# Fitting a minibinder to an acidic surface

A surface crowded with carboxylates is awkward to bind. Each one is comfortable in water, and a binder that covers it must make up for the water it displaces. This site, on a SCO4402 family protein from Rhodanobacteraceae, mixes aspartates and glutamates with aromatic rings and a hydrophobic loop, so a partner meets charge and grease side by side.

The target sequence, which may be one domain of the protein: MADLDKHYDMNVSASWKREEMIGLLEELSDRSTQERLWIRLESYPLSSGIDDVFHFFFDDTDLAQDVNSEIGHILSNASEAVAIRNLCNALDNLCQDLGDVGSGAYISHPDWPSLVHLAQAALIVLQKPS

The starting design, a 68-residue minibinder: MSTKGEKLTPLERIVYHRAKIRLARDAIAAGTLSEGERRKALALIEMYELHVEDVQRRHAEELRRALA

Modelled complex:
């Protein structure tokens, strides 16, 4: 362990997956952002879409499969894990209903506003001190 | 290649992230990005490279067989 690692560990920037999670939650939390970035592609190639959301939560992390295993890595505590589990369950339910369709179909789904609310709630929890 | 909600293989995850890296690099090389967009694109490339390294580290044997 080098002394430089101790300084950069204090700079939380070692939590690069957490930073990605927050960026995706910010997009999920705002319908107009989704329309600009996912539908109209106004910042291509810097934009995300529904596929990026599913890949992050279900493939690149264990947040959907085993949210508690990410406490201490991506998540800070059990309250964050509850919020992310609720979001991932809603994403899974939408995927069971819609399947492999584009972002437009997802954001137009009647349950999408509930998903947006869950993302907003997760962001509030992530801002609280542990 | 995989559908939404279905698990990607380690190779498919690498291909996915490298495609994102290539698009961002091409945009930087084209010179069409603002200064702020360029900094964000560089940060995204770094993040996607971390994902590739993470997949390679976690699944080295499976990837070795897939690329043989």
């Amino acid at each position: 362990m080098a002394d430089l690692d101790k300084h950069y560990d204090m700079n939380v920037s070692a939590s690069w997956k957490r930073e990605e999670m927050i960026g995706l939650l910010e997009e999920l939390s705002d319908r107009s952002t989704q329309e600009r970035l996912w539908i109209r592609l106004e910042s291509y190639p810097l934009s995300s879409g529904i596929d990026d959301v599913f890949h992050f939560f279900f493939d690149d992390t264990d947040l959907a499969q085993d949210v508690n295993s990410e406490i201490g890595h991506i998540l800070s505590n059990a309250s964050e894990a509850v919020a992310i589990r609720n979001l991932c369950n809603a994403l899974d339910n939408l995927c069971q209903d819609l399947g492999d369709v584009g972002s437009g179909a997802y954001i137009s789904h009647p349950d999408w506003p509930s998903l947006v609310h869950l993302a907003q709630a997760a962001l509030i929890v992530l801002q609280k001190p542990s | 290649m995989s559908t939404k909600g279905e698990k990607l293989t380690p190779l498919e995850r690498i291909v996915y992230h490298r495609a994102k890296i290539r698009l961002a690099r091409d945009a930087i090389a084209a010179g069409t990005l603002s200064e702020g967009e360029r900094r964000k694109a560089l940060a995204l490339i770094e993040m996607y490279e971390l994902h590739v390294e993470d997949v390679q580290r976690r699944h080295a044997e499976e990837l070795r067989r897939a690329l043989a």

All structures and outcomes here are computational predictions, untested by experiment.

The binder has an N-terminal loop and two helices. Its first helix faces the target's Asp52, His55, Asp59 and Asp60, its second covers Trp16, Lys17 and Glu20, and both reach the target loop carrying Pro45 and Leu46. Each variant makes swaps in the best binder so far, the incumbent, and is compared with it. Swaps carry forward only when their variant becomes the incumbent.

## Around the target's Asp59

Arg13Tyr + Ala41Trp is expected to reduce affinity sharply. In the incumbent, binder Arg13 forms a salt bridge with target Asp60 and a hydrogen bond to the backbone of Asp59, while binder Ala41 rests against target Leu46. The variant cannot be placed reliably on the target, so there is no telling which aromatic ring causes trouble.

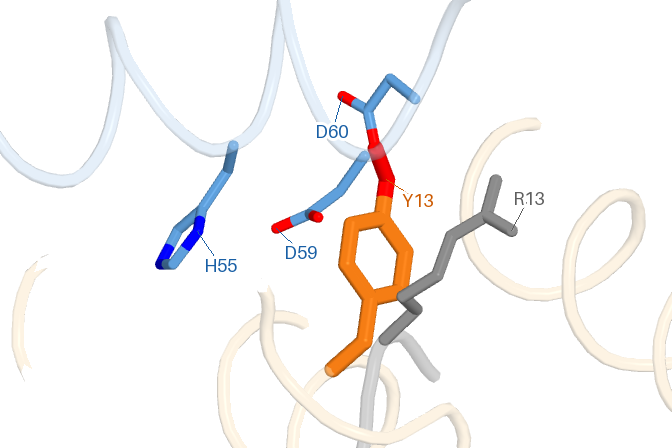
Arg13Tyr beside target His55, Asp59 and Asp60, with the old side chain gray, the new one orange and target residues blue. Throughout, dashed lines are the polar contacts of just the one model drawn; the description keeps to bonds found in a majority of the models.

With Leu8Phe + Leu23Phe + Ala41Leu, predicted binding is reduced. Binder Phe8 keeps the leucine's contacts with target His55 and Asp59, Phe23 extends from target Pro45 to Tyr44, and Leu41 touches target Pro45 as well as Leu46. Since the old contacts survive, they do not explain the decline.

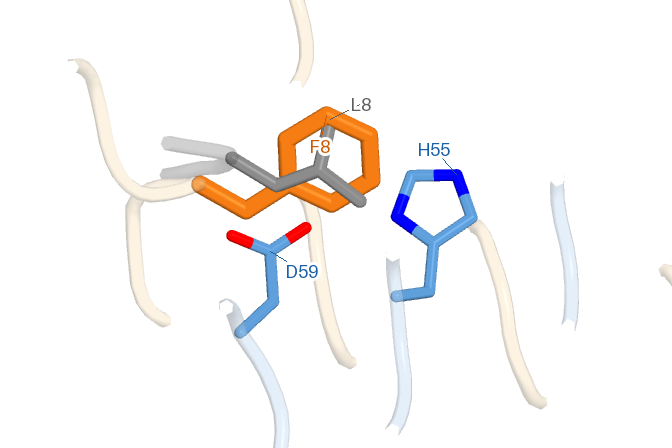
Leu8Phe beside target His55 and Asp59.

Ser2Arg + Ala24Leu is expected to help, and becomes the incumbent. Neither original residue has a steady partner. Now Arg2 grazes target Asp59, while Leu24 lies against target Pro45 and Leu46, and binder Lys40 also reaches that leucine. Positive charge near an acidic surface and hydrocarbon against a greasy loop are both plausible gains, but their shares cannot be separated.

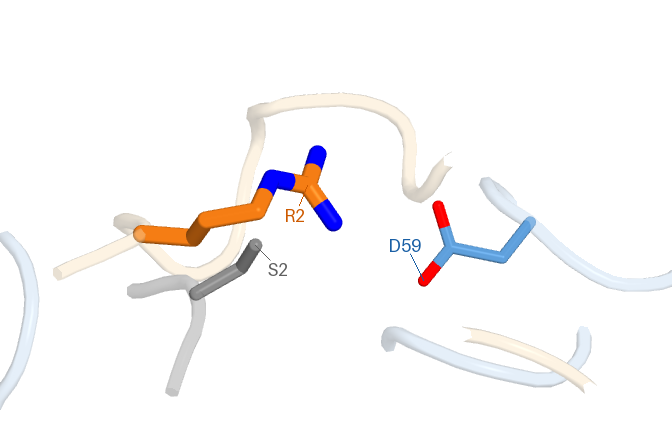
Ser2Arg with target Asp59.

## The target's Pro45 and Leu46 loop

Predicted affinity is lower with Leu24Arg. The arginine makes a hydrogen bond to the backbone of target Pro45, but gives up the leucine's packing against Pro45 and Leu46. Even with a new salt bridge from binder Lys7 to target Asp62, the trade is unfavorable, which suggests that nonpolar contact is worth more here than a hydrogen bond.

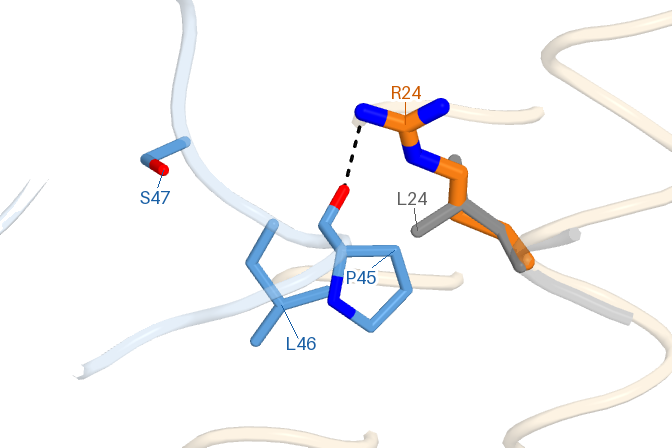
Leu24Arg beside target Pro45, Leu46 and Ser47.

Thr3Gln + Leu24Tyr is predicted to be deleterious. Binder position 3 loses a faint contact with target Asp100. Tyr24 still covers target Pro45 and Leu46, but binder Leu44 comes off Leu46. The larger ring may crowd its neighbor, though either swap could be responsible.

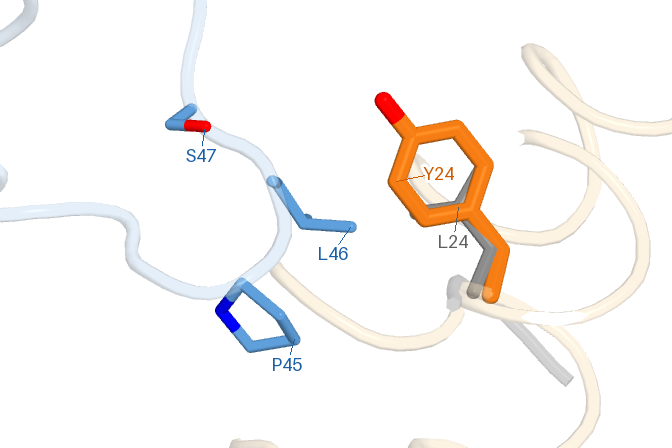
Leu24Tyr beside target Pro45, Leu46 and Ser47.

## The Phe54 and Phe58 patch and its acidic neighbors

Gly5Ser leaves predicted binding essentially unchanged, and the incumbent stays. Where the glycine has no steady contact, serine touches target Phe58 and hydrogen-bonds to Asp92. That bond may simply replace one with water.

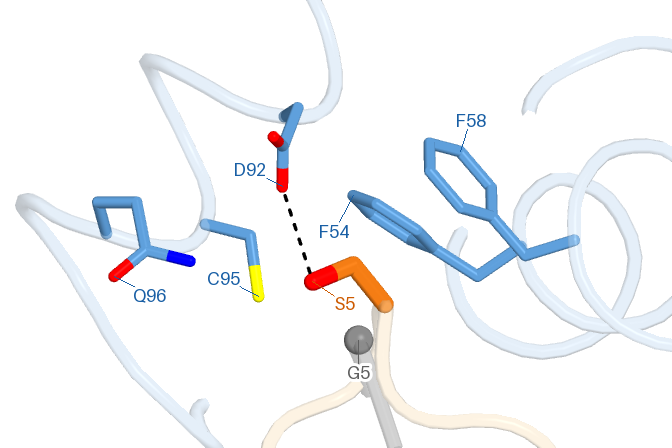
Gly5Ser among target Phe54, Phe58, Asp92 and Cys95.

Lys4Leu + Gly5Ile + Leu24Trp is expected to hurt. Binder Lys4 only skims the target, whereas Leu4 settles against target Asp51, Phe54, Cys95 and Tyr106, and Ile5 adds packing with Phe54, Phe58 and Cys95. Binder Trp24 keeps the leucine's partners and hydrogen-bonds to the backbone of target Pro45. Covering a carboxylate with leucine or accommodating tryptophan could be costly, but the contacts give no clear answer.

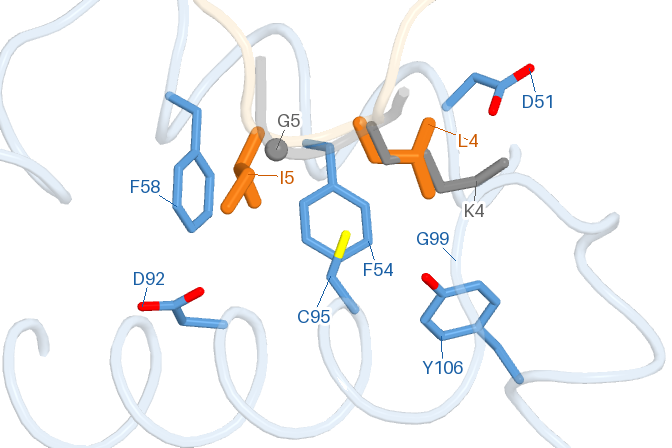
Lys4Leu + Gly5Ile among target Asp51, Phe54, Phe58, Cys95 and Tyr106.

For Leu8Asn + Arg13Lys + His51Gln, predicted affinity is much lower. Binder position 8 leaves target His55 and hydrogen-bonds to Asp59. Lys13 forms its salt bridge with target Asp59 instead of Asp60. Gln51 keeps target Trp16 and the hydrogen bond to Glu20, but exchanges packing against Glu20 and Asp60 for Lys17. Poorer coverage of Asp60 is one possible cause among several.

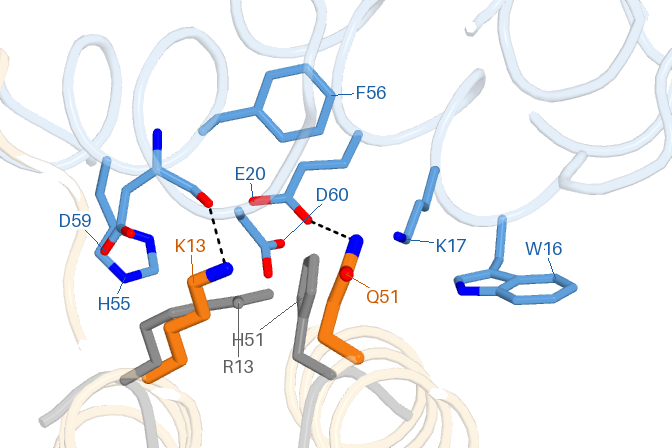
His51Gln + Arg13Lys with target Trp16, Lys17, Glu20, Asp59 and Asp60.

Lys4Thr is expected to enhance affinity, and is carried forward. In place of the lysine's glancing contacts, threonine nestles against target Phe54, Phe58 and Cys95 and hydrogen-bonds to Asp92. Binder Lys7 also gains packing with target Asp59 and a salt bridge to Asp62. Threonine seems to suit this mixed patch because it is compact, with a methyl for the rings and a hydroxyl for the carboxylate.

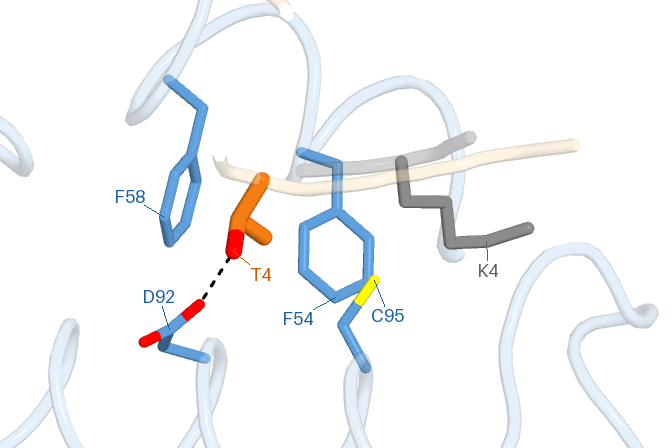
Lys4Thr among target Phe54, Phe58, Asp92 and Cys95, with the old binder laid onto the new pose.

## The binder's N-terminal loop and second helix

Lys7Ala + Lys40Val is predicted to be strongly deleterious. In the incumbent, Lys7 lies along target Phe58 and Asp59 and pairs with Asp62, while Lys40 leans on target Leu46. No trustworthy arrangement of the complex emerges for the variant. Removing positive charge opposite an acidic target is a plausible cause, although neither lysine is tested alone.

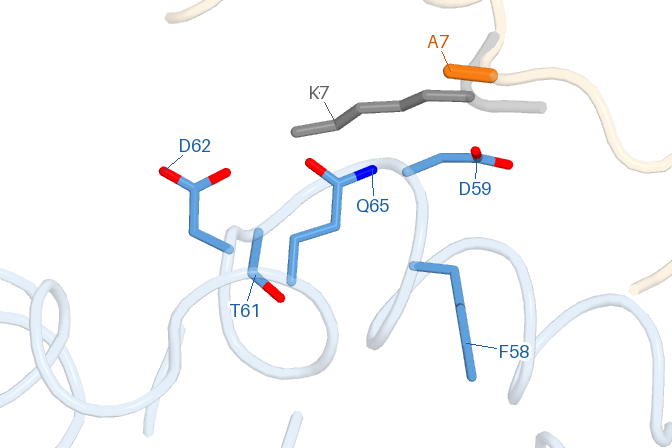
Lys7Ala with target Phe58, Asp59, Thr61, Asp62 and Gln65.

Glu37Gln is predicted to be about neutral, and is not kept. Both side chains touch target Leu46, though binder Lys40 loses its contact there. Glutamate and glutamine have similar shapes, so this contact probably depends little on charge.

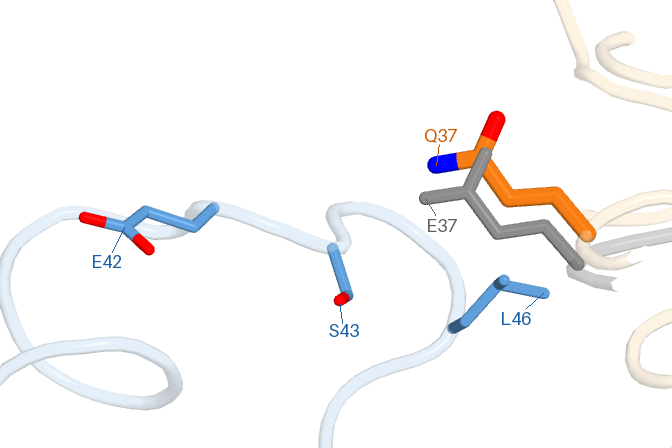
Glu37Gln near target Glu42, Ser43 and Leu46.

Thr4Phe lowers predicted affinity. The ring keeps target Phe54 and Cys95 and reaches Ile50, Asp51, Asp100 and Tyr106, but leaves Phe58 and forfeits the hydrogen bond to Asp92. The binder shifts, and its Lys7 comes off target Asp59. A broader footprint apparently cannot replace threonine's close fit.

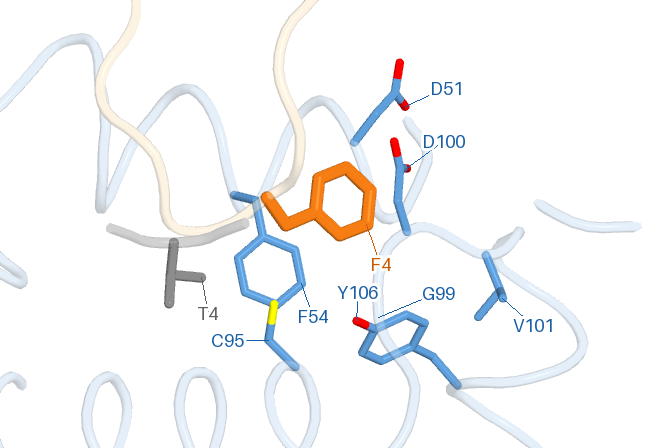
Thr4Phe among target Asp51, Phe54, Cys95, Asp100 and Tyr106, with the old binder laid onto the new pose.

With Leu44Ala + Met47Glu, predicted binding is greatly reduced. Ala44 hardly reaches target Leu46, which the leucine covers. Binder Met47 lies against target Trp16 and Glu20, whereas Glu47 puts a negative charge beside Glu20. The binder moves, making new contacts around target Tyr44, Pro45 and Ser47 while its Thr4 loses target Phe54, Phe58 and Asp92. Repulsion and lost packing may both contribute.

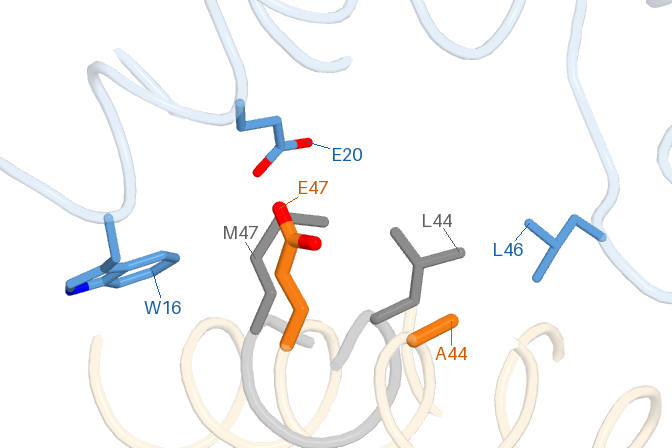
Leu44Ala + Met47Glu with target Trp16, Glu20 and Leu46.

## The binder's first helix and N-terminus

Gly5Ser + Arg13Ile + His59Ala is predicted to be beneficial, and all three swaps enter the incumbent. Binder positions 5 and 59 have no steady target contact before or after. Ile13 still rests on target Asp59, but the arginine's hydrogen bonds and its salt bridge to Asp60 are gone, and binder Leu8 leaves target His55. These contacts do not explain the gain. Gly5Ser alone looks neutral on an earlier incumbent, which hints at the other swaps without settling the matter.

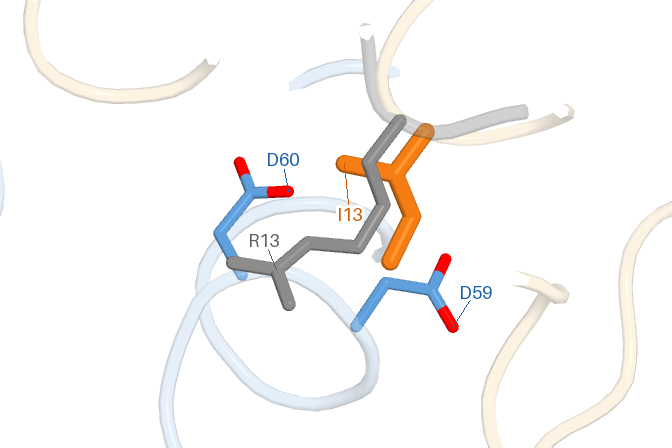
Arg13Ile beside target Asp59 and Asp60.

Arg2Glu is expected to hurt badly. By now binder Arg2 lies against target Asp100, and the glutamate finds no steady partner. Binder Met1 also loses Asp100, and Thr4 lifts off target Phe54 and Phe58. The likely reading is that the reversed charge is repelled and drags the neighboring loop residues with it.

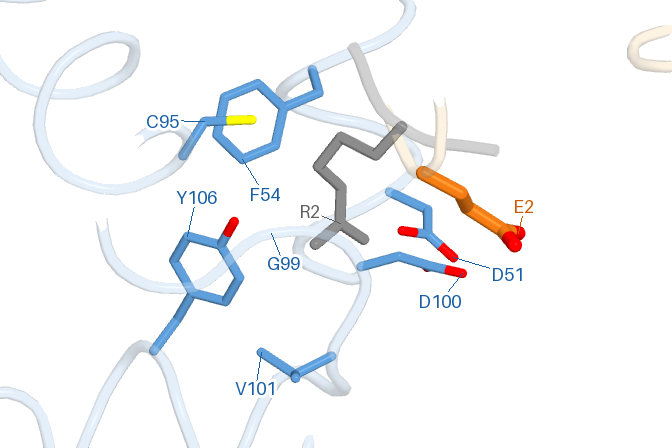
Arg2Glu with target Asp51, Phe54, Cys95, Asp100 and Tyr106.

Thr4Ile + Lys20Arg + Leu50Tyr gives far lower predicted affinity. Ile4 slides from target Phe54 and Cys95 toward Ala64 and Gln65, keeping Phe58 and bonding to Asp92 through its own backbone. Arg20 trades the lysine's salt bridge with target Asp52 for a hydrogen bond to the backbone of Pro45. Tyr50 keeps target Trp16 and adds Val12 and Ser13. The lost hydroxyl and salt bridge are both suspects, but the whole binder shifts and no swap can be singled out.

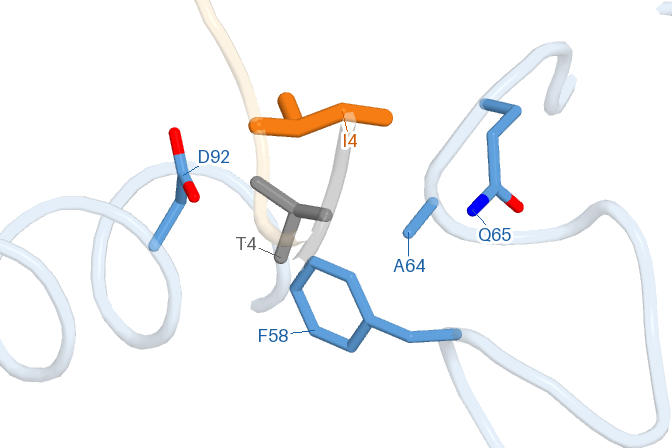
Thr4Ile among target Phe58, Ala64, Gln65 and Asp92, with the old binder laid onto the new pose.

Arg2Trp + Thr4Trp + Lys7His is expected to reduce affinity greatly. Binder position 2 moves from target Asp100 to Cys95, and Trp4 keeps none of the threonine's contacts. His7 hydrogen-bonds to the backbone of target Phe58, giving up the lysine's hold on Asp59, Thr61, Asp62 and Gln65. Together, added bulk and lost charge probably unseat the loop.

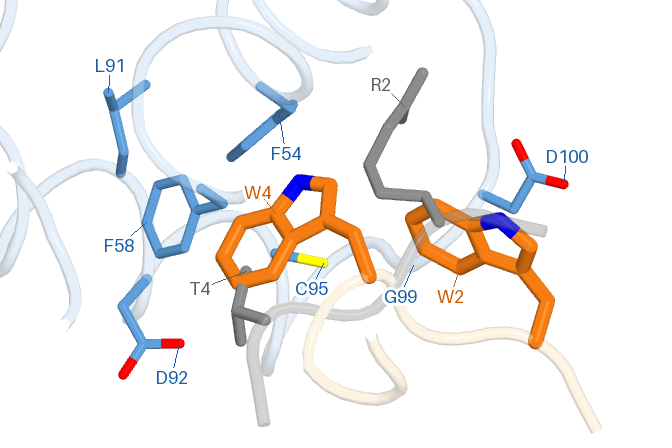
Arg2Trp + Thr4Trp with target Phe54, Phe58, Asp92, Cys95 and Asp100, with the old binder laid onto the new pose.

## The whole interface

The best design carries Ser2Arg + Lys4Thr + Gly5Ser + Arg13Ile + Ala24Leu + His59Ala. Its predicted binding is much improved over the start, and its interface is modelled with confidence.

Its sequence: MRTTSEKLTPLEIIVYHRAKIRLLRDAIAAGTLSEGERRKALALIEMYELHVEDVQRRAAEELRRALA

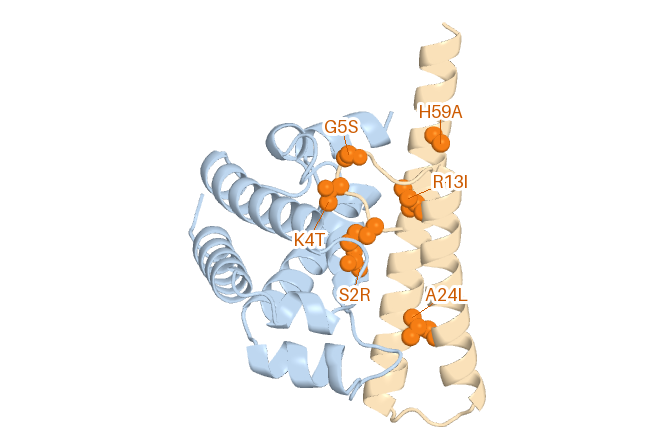
The final complex, with the target pale blue, the binder pale orange and side chains that differ from the start as orange spheres.

The predictions favor a binder whose N-terminal loop combines positive charge with a compact anchor. The clearest evidence comes from single swaps: threonine at position 4 beats lysine and phenylalanine at the target patch of Phe54, Phe58, Asp92 and Cys95, and arginine at position 2 far outdoes glutamate near target Asp100. Binder Lys7, paired with target Asp62, also looks worth keeping, though it only changes alongside other swaps.

Against target Pro45 and Leu46, the predictions favor medium-sized aliphatic side chains such as binder Leu24 and Leu44. With less direct support, they favor keeping binder Met47 and His51 over target Trp16 and Glu20, and binder Lys20 opposite target Asp52. A salt bridge is not needed everywhere, since the best design has isoleucine at position 13.

The changes to avoid are negative charge near target Asp100 and probably Glu20, arginine at binder position 24, and extra aromatic bulk. Every variant that introduces phenylalanine, tyrosine or tryptophan has lower predicted affinity, even when it touches more of the target, although only position 4 isolates that effect.